Side-chain changes in a minibinder for P53 and DNA damage-regulated protein 1

The binder covered a largely helical, largely nonpolar surface of P53 and DNA damage-regulated protein 1 from Chlamydomonadales, formed by the N-terminal helix and a segment much later in the chain. All structures and changes in binding described here came from computation, not from measurement.

Target sequence: MGTTMLKLQDALSETERLGERFLDVRAQMVALDKQRQENREALTAVRKQQDDKVWLQRGSTGLWKLPKQRAIEHLEQDQKHIDQQLDELTRELKKLTALLADKGAGPAVGPGMLNAMLHLRDTEAERDSDDEDD

Starting binder, 66 residues: PSLAEQLTAVVKEVIAKENIFLIYATMKFLRKELAISKSENNKRTIRRNLRMLDKARKRVEKKMNQ

Predicted starting complex, target first:
Amino acid sequence: MGTTMLKLQDALSETERLGERFLDVRAQMVALDKQRQENREALTAVRKQQDDKVWLQRGSTGLWKLPKQRAIEHLEQDQKHIDQQLDELTRELKKLTALLADKGAGPAVGPGMLNAMLHLRDTEAERDSDDEDD
Amino acid sequence: PSLAEQLTAVVKEVIAKENIFLIYATMKFLRKELAISKSENNKRTIRRNLRMLDKARKRVEKKMNQ
């Protein structure tokens, strides 16, 4: 029984670490996905703009006036970095889910999150980026 | 402290952390221990702690879904 309590505490310590990382990764993915959607909307608006300079949002309260071409390049570069980050986080989230399931914490993950991860990785976002390279 | 007291202290600490992964992992462990326990006093303690964890699980899941 003493050995059993020690095993419980070791497993719980590891489970705590994995769970904290899981929630952190999920929060990062949600924030990045929101940024990606905002950038898609910004690219659409910038490409429709007739003027040679455009206002681009910088942070929550600031605006940044740029030549149109520079704004497009900035947004496209940002989208590529976001897509790469989401791919890395998706792979990490899948590993964390498997490890947490081994600890008995699989129900805490929730089926909706696992399903969304599998569909998000199906490269649809990457094809959207290629299509918009027009 | 007795084994029952040690277990209850761990369970209370898990609940205080409000970590849903720890709650599920602890519940799995206690269900396994309940199935193999031969002591009725230990079974009573395990069942009490499982009820505490189940209440905490519902509370924490409600917060996470908001």

The binder's second helix supplied most of the contacts, lying against the target's N-terminal helix from T4 to L23 and its later segment from L100 to A108. From the binder's first helix, L3 reached the target's N-terminus and K17 formed a salt bridge with target E16. Each round introduced mutations into the baseline, the best design up to that point, and was judged against it. Mutations always refer to binder residues.

Round 1. F29→A removed an aromatic ring from the second helix that had rested on target T4 and L8. The variant was a poorer predicted binder. Alanine only grazed target L8, which suggested that a methyl group was too short to cover this part of the surface.

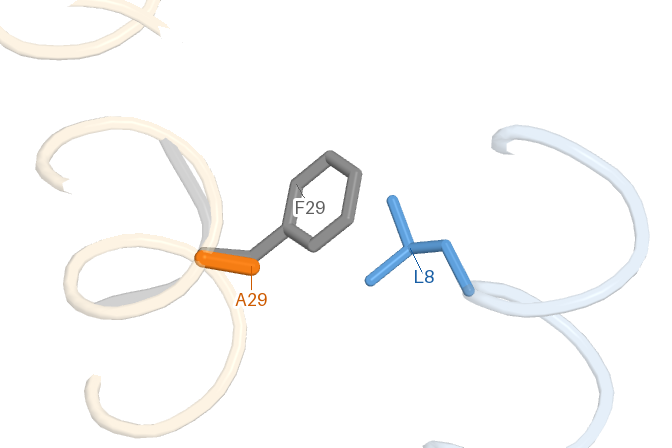
F29→A beside target L8, with the old binder laid onto the new pose; in the close-ups the old side chain is gray, the new one orange and the target's residues blue. Throughout, dashed lines are the polar contacts of just the one model drawn; a bond that most other predictions lack is treated as absent in the text.

Round 2. A25→D altered a second-helix residue that lay in faint contact with target L12, T15, K103 and G104. The predicted effect was strongly negative, and the binder could no longer be placed with confidence. A carboxylate confined between these two stretches of the target would probably lose its surrounding water, a cost that the nearby lysine might not repay.

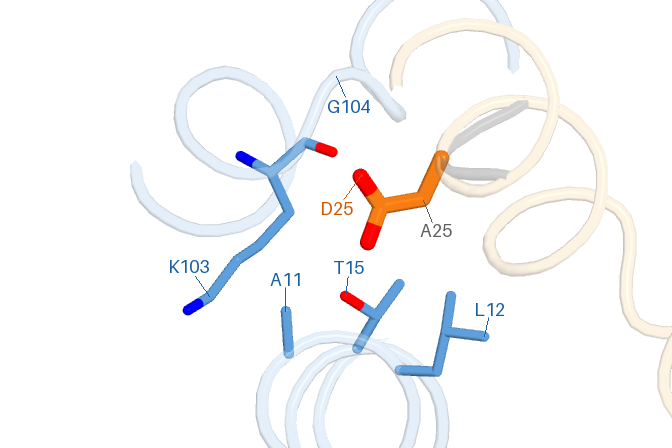
A25→D among target L12, T15, K103 and G104, with the variant laid onto the earlier design's pose.

Round 3. The mutations were F21→H + E33→A, both in the second helix. F21 had occupied a pocket lined by target G19, F22, L23, L100, A105 and A108, whereas E33 only brushed target M1 and T4. The variant ranked far worse and yielded no reliable pose. A polar imidazole seemed ill suited to so hydrophobic a pocket, although the two mutations could not be separated.

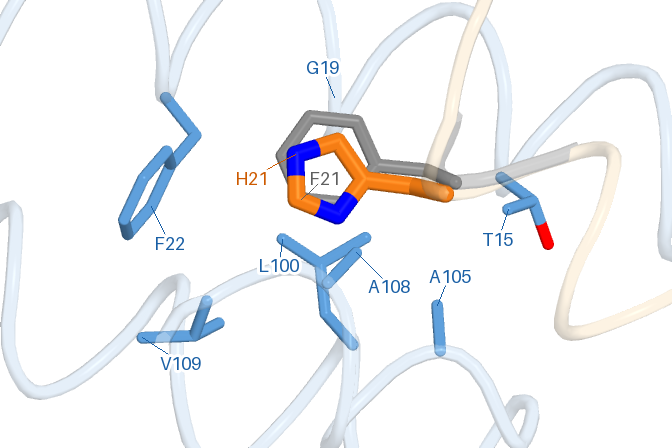
F21→H near target G19, F22, L100 and A108, with the variant laid onto the earlier design's pose.

Round 4. F21→W enlarged the ring in that same pocket. The modelled interaction was essentially unchanged, and phenylalanine was retained. Tryptophan kept contact with target G19, F22 and L100, but not with L23, A105 or A108. Binder K28 gained a hydrogen bond to the backbone of target D102, while binder K17 ceased to pack against target E16. These gains and losses may have cancelled.

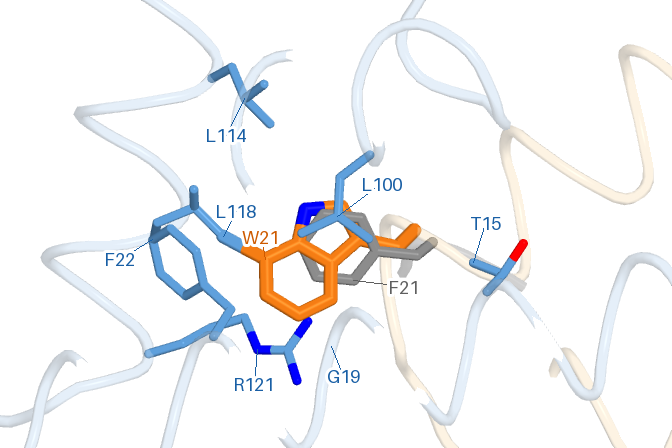
F21→W with target T15, G19, F22 and L100.

Round 5. F29→L exchanged the ring lying over target T4 and L8 for a branched aliphatic group. This design came out behind in the prediction. Leucine touched target L8 and L12 but no longer reached T4. Together with the alanine result, this implied that the site favored the breadth of a ring, and that hydrophobicity alone was insufficient.

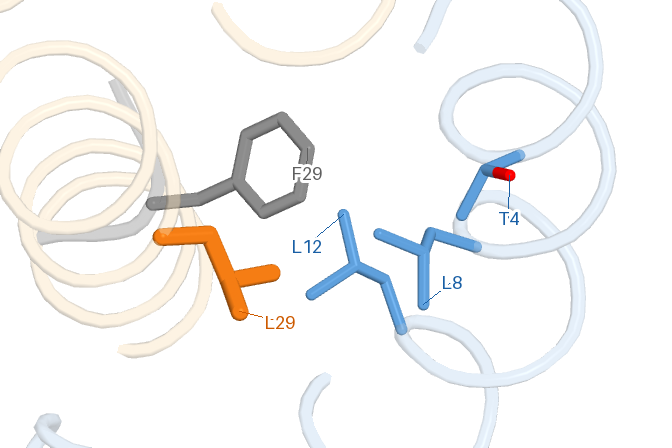
F29→L with target T4, L8 and L12.

Round 6. V14→Y + F21→L combined a change in the first helix, where valine had only skimmed target L12, with a change in the pocket around target F22 and L100. The result was a much poorer predicted binder, for which no dependable pose emerged. Tyrosine may have crowded its surroundings, leucine may have underfilled the pocket, or both.

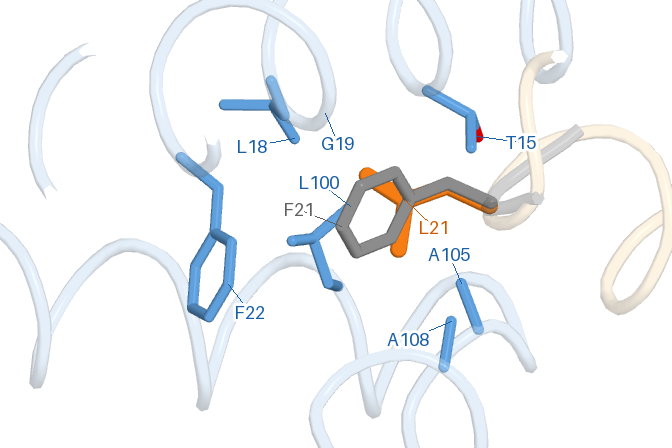
F21→L near target G19, F22, L100 and A108, with the variant laid onto the earlier design's pose.

Round 7. L22→V shortened a second-helix side chain that sat against target L12, T15 and E16. The modelled interaction got stronger, and this variant became the baseline. Valine touched the same target residues as leucine, so the contacts did not explain the gain. A more compact side chain may simply have fitted this setting more easily.

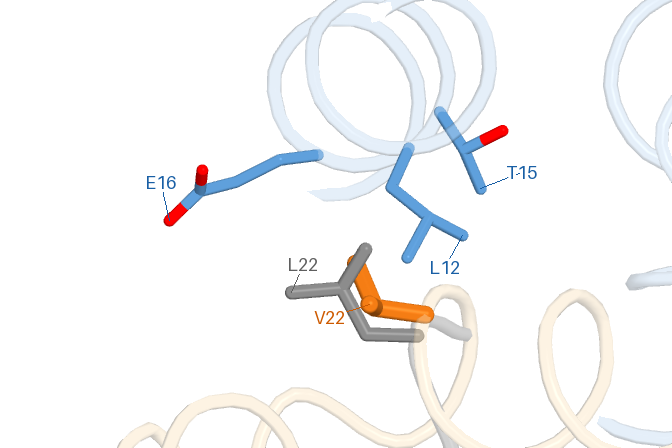
L22→V against target L12, T15 and E16.

Round 8. L3→K + F21→W was made on the new baseline, in which L3 touched target M1 and F21 filled its pocket, here extending to target V109. The pair fell far behind in the prediction, and its placement on the target was uncertain. Because tryptophan alone had been tolerated in round 4, suspicion fell on the charge introduced at a hydrophobic contact. The baseline had changed since then, however, and the lysine was not tested alone.

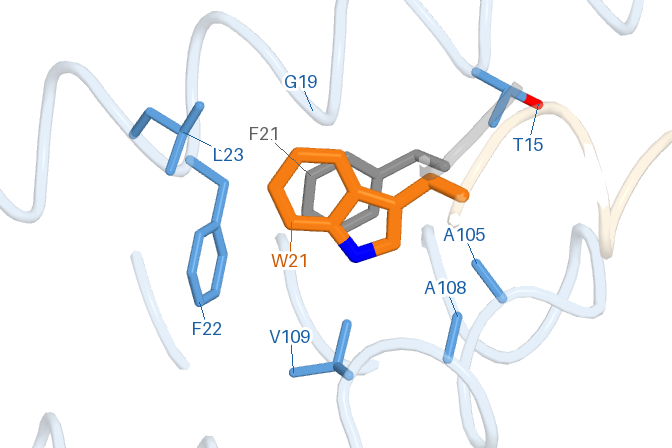
F21→W with target G19, F22, L23 and A108.

Round 9. A25→Q put a longer, neutral polar side chain in place of an alanine that now rested on target T15. The variant ranked worse. Glutamine contacted target A11, T15 and K103 and made a hydrogen bond to T15, while binder V10 picked up target Q9. The added contacts did not account for the decline, but like the aspartate result it was consistent with limited room for a larger, polar group.

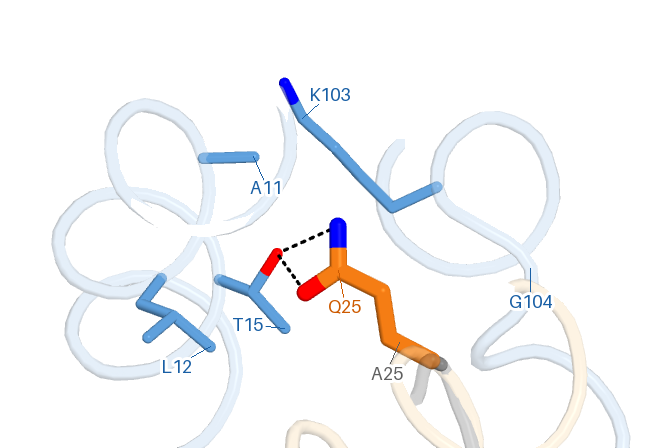
A25→Q among target A11, T15 and K103.

Round 10. In K28→H + N49→L, the second-helix lysine had touched target G104, and the third-helix asparagine had made no lasting contact with the target. The predicted effect was positive, and both mutations were carried into the baseline. Histidine lay against target K103 as well as G104, binder V10 gained contact with target L8, and L49 remained off the interface. Removing a positive charge beside target K103 may have helped, as may leucine's greater preference for a helix, but neither mutation was isolated.

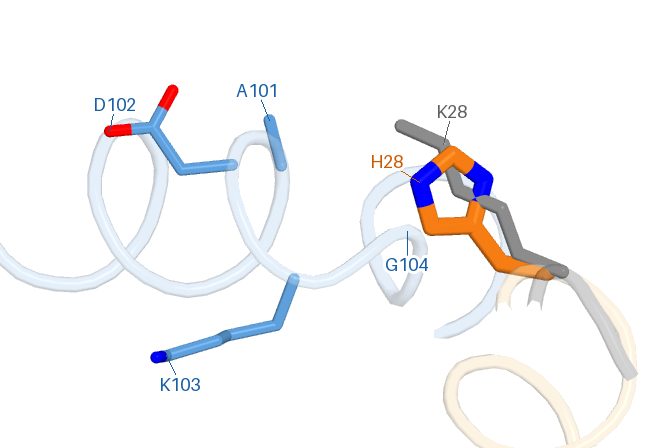
K28→H beside target D102, K103 and G104.

Round 11. F21→L + Y24→H replaced both the pocket phenylalanine and a tyrosine, one helical turn away, that covered target A105, P107 and A108. The modelled interaction got weaker. Leucine retained target G19, A105 and A108 but lost F22, L23 and L100, and histidine lost A105. Binder V22 also parted from target T15. The smaller side chains apparently left this surface less well covered, though the share of each was unknown.

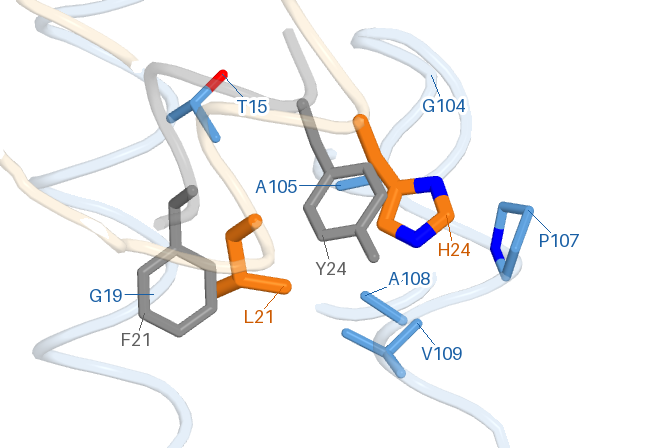
F21→L + Y24→H with target G19, A105, P107 and A108.

Round 12. L7→F + A25→R changed a first-helix leucine on target M5 and the alanine on target T15. The combination was a poorer predicted binder. Phenylalanine still touched target M5, while arginine reached target L12, T15 and K103 and formed a hydrogen bond to the K103 backbone. Binder V10 lost target L8, and binder F21 lost target A105. Crowding at position 25 would fit the earlier results there, although the phenylalanine could also have contributed.

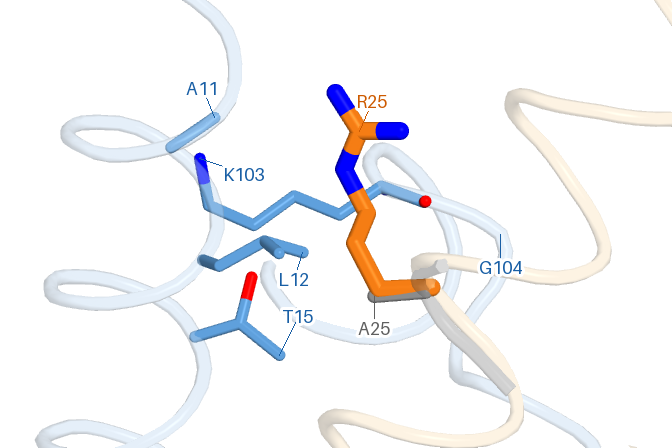
A25→R among target L12, T15 and K103.

Round 13. F21→H + E33→V altered the pocket residue together with a glutamate that lay in marginal contact with target T4. The predicted effect was sharply negative, with no credible pose. Histidine at position 21 had now accompanied a large loss alongside two different partners, which strengthened the case against a polar ring there. Both variants also lacked E33, however, so a role for the glutamate could not be excluded.

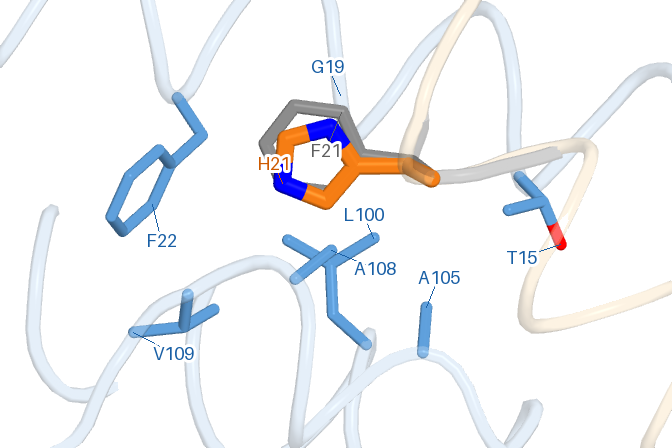
F21→H near target G19, F22, L100 and A105, with the variant laid onto the earlier design's pose.

Round 14. L3→F placed an aromatic ring where leucine, in this baseline, lay on target T4 and M5. The variant came out level in the prediction and was not adopted. Phenylalanine kept the same partners, while binder V10 lost target L8. This end of the interface seemed to accept either hydrophobic side chain without rewarding the extra bulk.

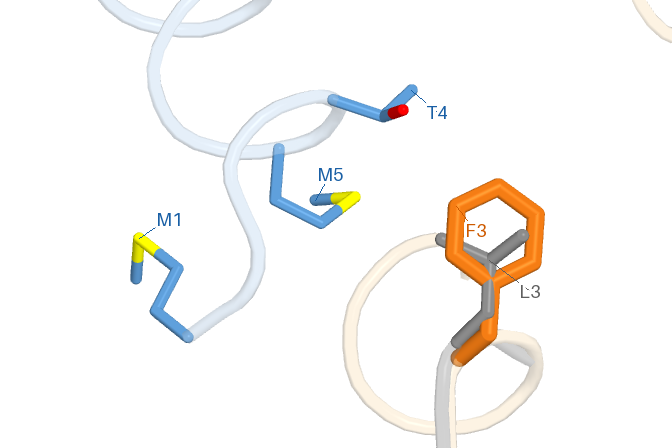
L3→F with target M1, T4 and M5.

Round 15. V22→L + R44→K restored the original leucine at the position facing target L12, T15 and E16, and replaced a third-helix arginine that had no persistent target contact. The design ranked about the same, so the baseline stood. Leucine met the same residues as valine, and lysine stayed clear of the target. Either the earlier advantage of valine did not hold in this background, or the lysine offset its loss.

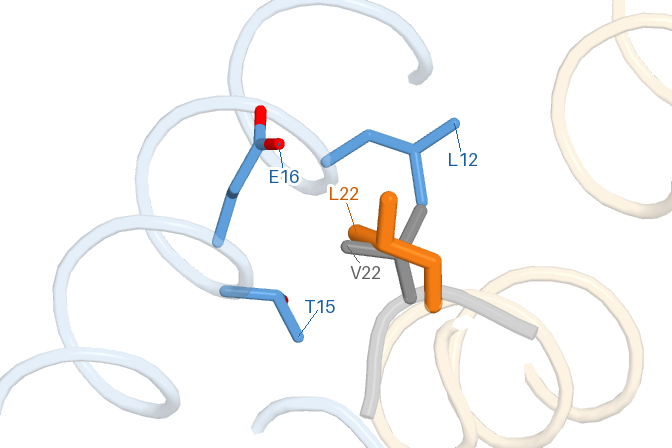
V22→L against target L12, T15 and E16.

Round 16. R44→K was then made alone, at the same site away from the interface. The predicted effect was neutral, and arginine was kept. Lysine again made no stable contact with the target and preserved the positive charge. Compensation in the preceding round therefore seemed unlikely, and valine and leucine appeared roughly interchangeable at position 22 in this baseline.

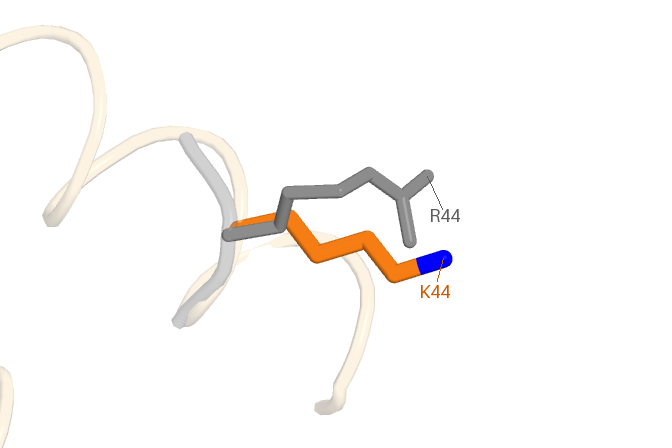
R44→K, with no target residue close enough to be drawn.

Round 17. T26→L replaced a small polar residue of the second helix that had only just reached target L12. The modelled interaction was about as strong as before, and the mutation was not carried forward. Leucine packed against target L8 and L12, but binder V10 lost target L8 and binder H28 lost target K103. The new hydrophobic contact may have been balanced by these losses.

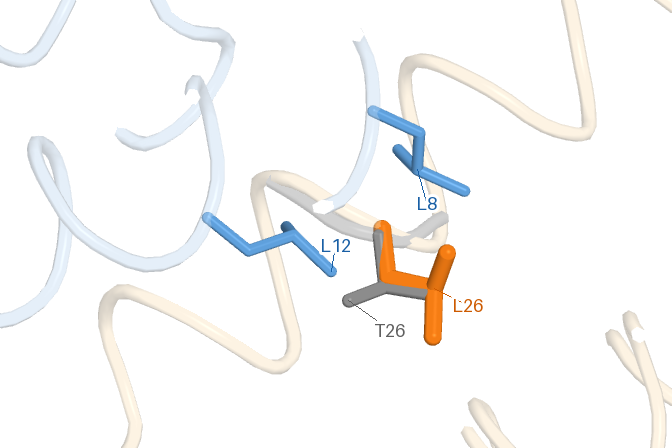
T26→L with target L8 and L12.

Round 18. F29→W enlarged the ring resting on target T4 and L8. The variant was neither a better nor a poorer predicted binder, and phenylalanine stayed. Tryptophan preserved both contacts, although binder V10 again lost target L8 and binder H28 lost target K103. Unlike alanine and leucine, it still reached target T4, supporting the inference that this position favored an aromatic ring.

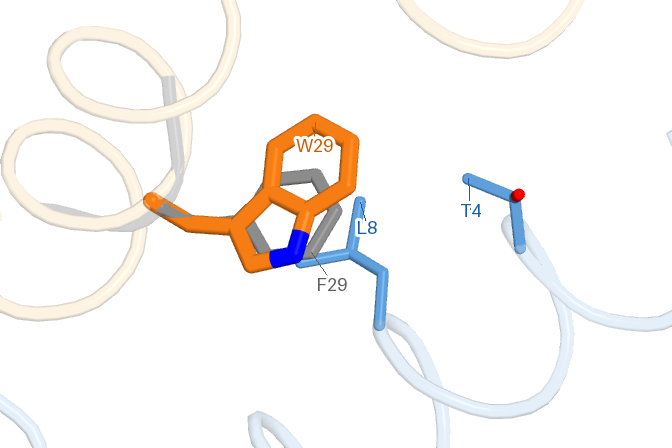
F29→W over target T4 and L8.

The best design overall was that of round 10, which carried L22→V + K28→H + N49→L. It ranked far better than the starting binder, and its interface was predicted with confidence.

Final binder: PSLAEQLTAVVKEVIAKENIFVIYATMHFLRKELAISKSENNKRTIRRLLRMLDKARKRVEKKMNQ

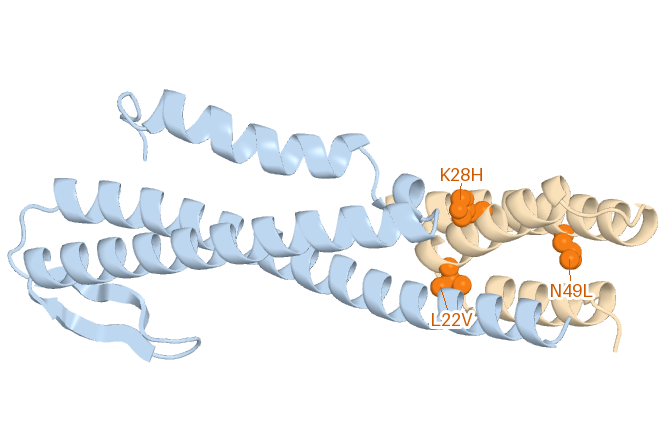
The final complex, with the target in pale blue, the binder in pale orange and the side chains that differ from the start as orange spheres.

Taken together, the predictions favored a binder whose second helix presented aromatic rings at position 21, in the pocket around target G19, F22, L23 and L100, and at position 29, over target T4 and L8. Phenylalanine served at both, and tryptophan alone offered no advantage. Between them, the preferred arrangement was alanine at position 25 against target T15, with valine or leucine at position 22 against target L12, T15 and E16. Histidine at position 28, beside target K103 and G104, was favored in combination with leucine at position 49. Binder I20 and Y24 covered the region around target A108, while the first helix supplied hydrophobic contacts to target M5 and L8 and the salt bridge from binder K17 to target E16, although the need for these was not separately established.

The predictions argued most clearly against larger polar or charged residues at position 25, even those that formed hydrogen bonds, and against replacing the ring at position 29 with an aliphatic group. On the less certain evidence of paired mutations, they also disfavored histidine or leucine at position 21 and lysine at position 3.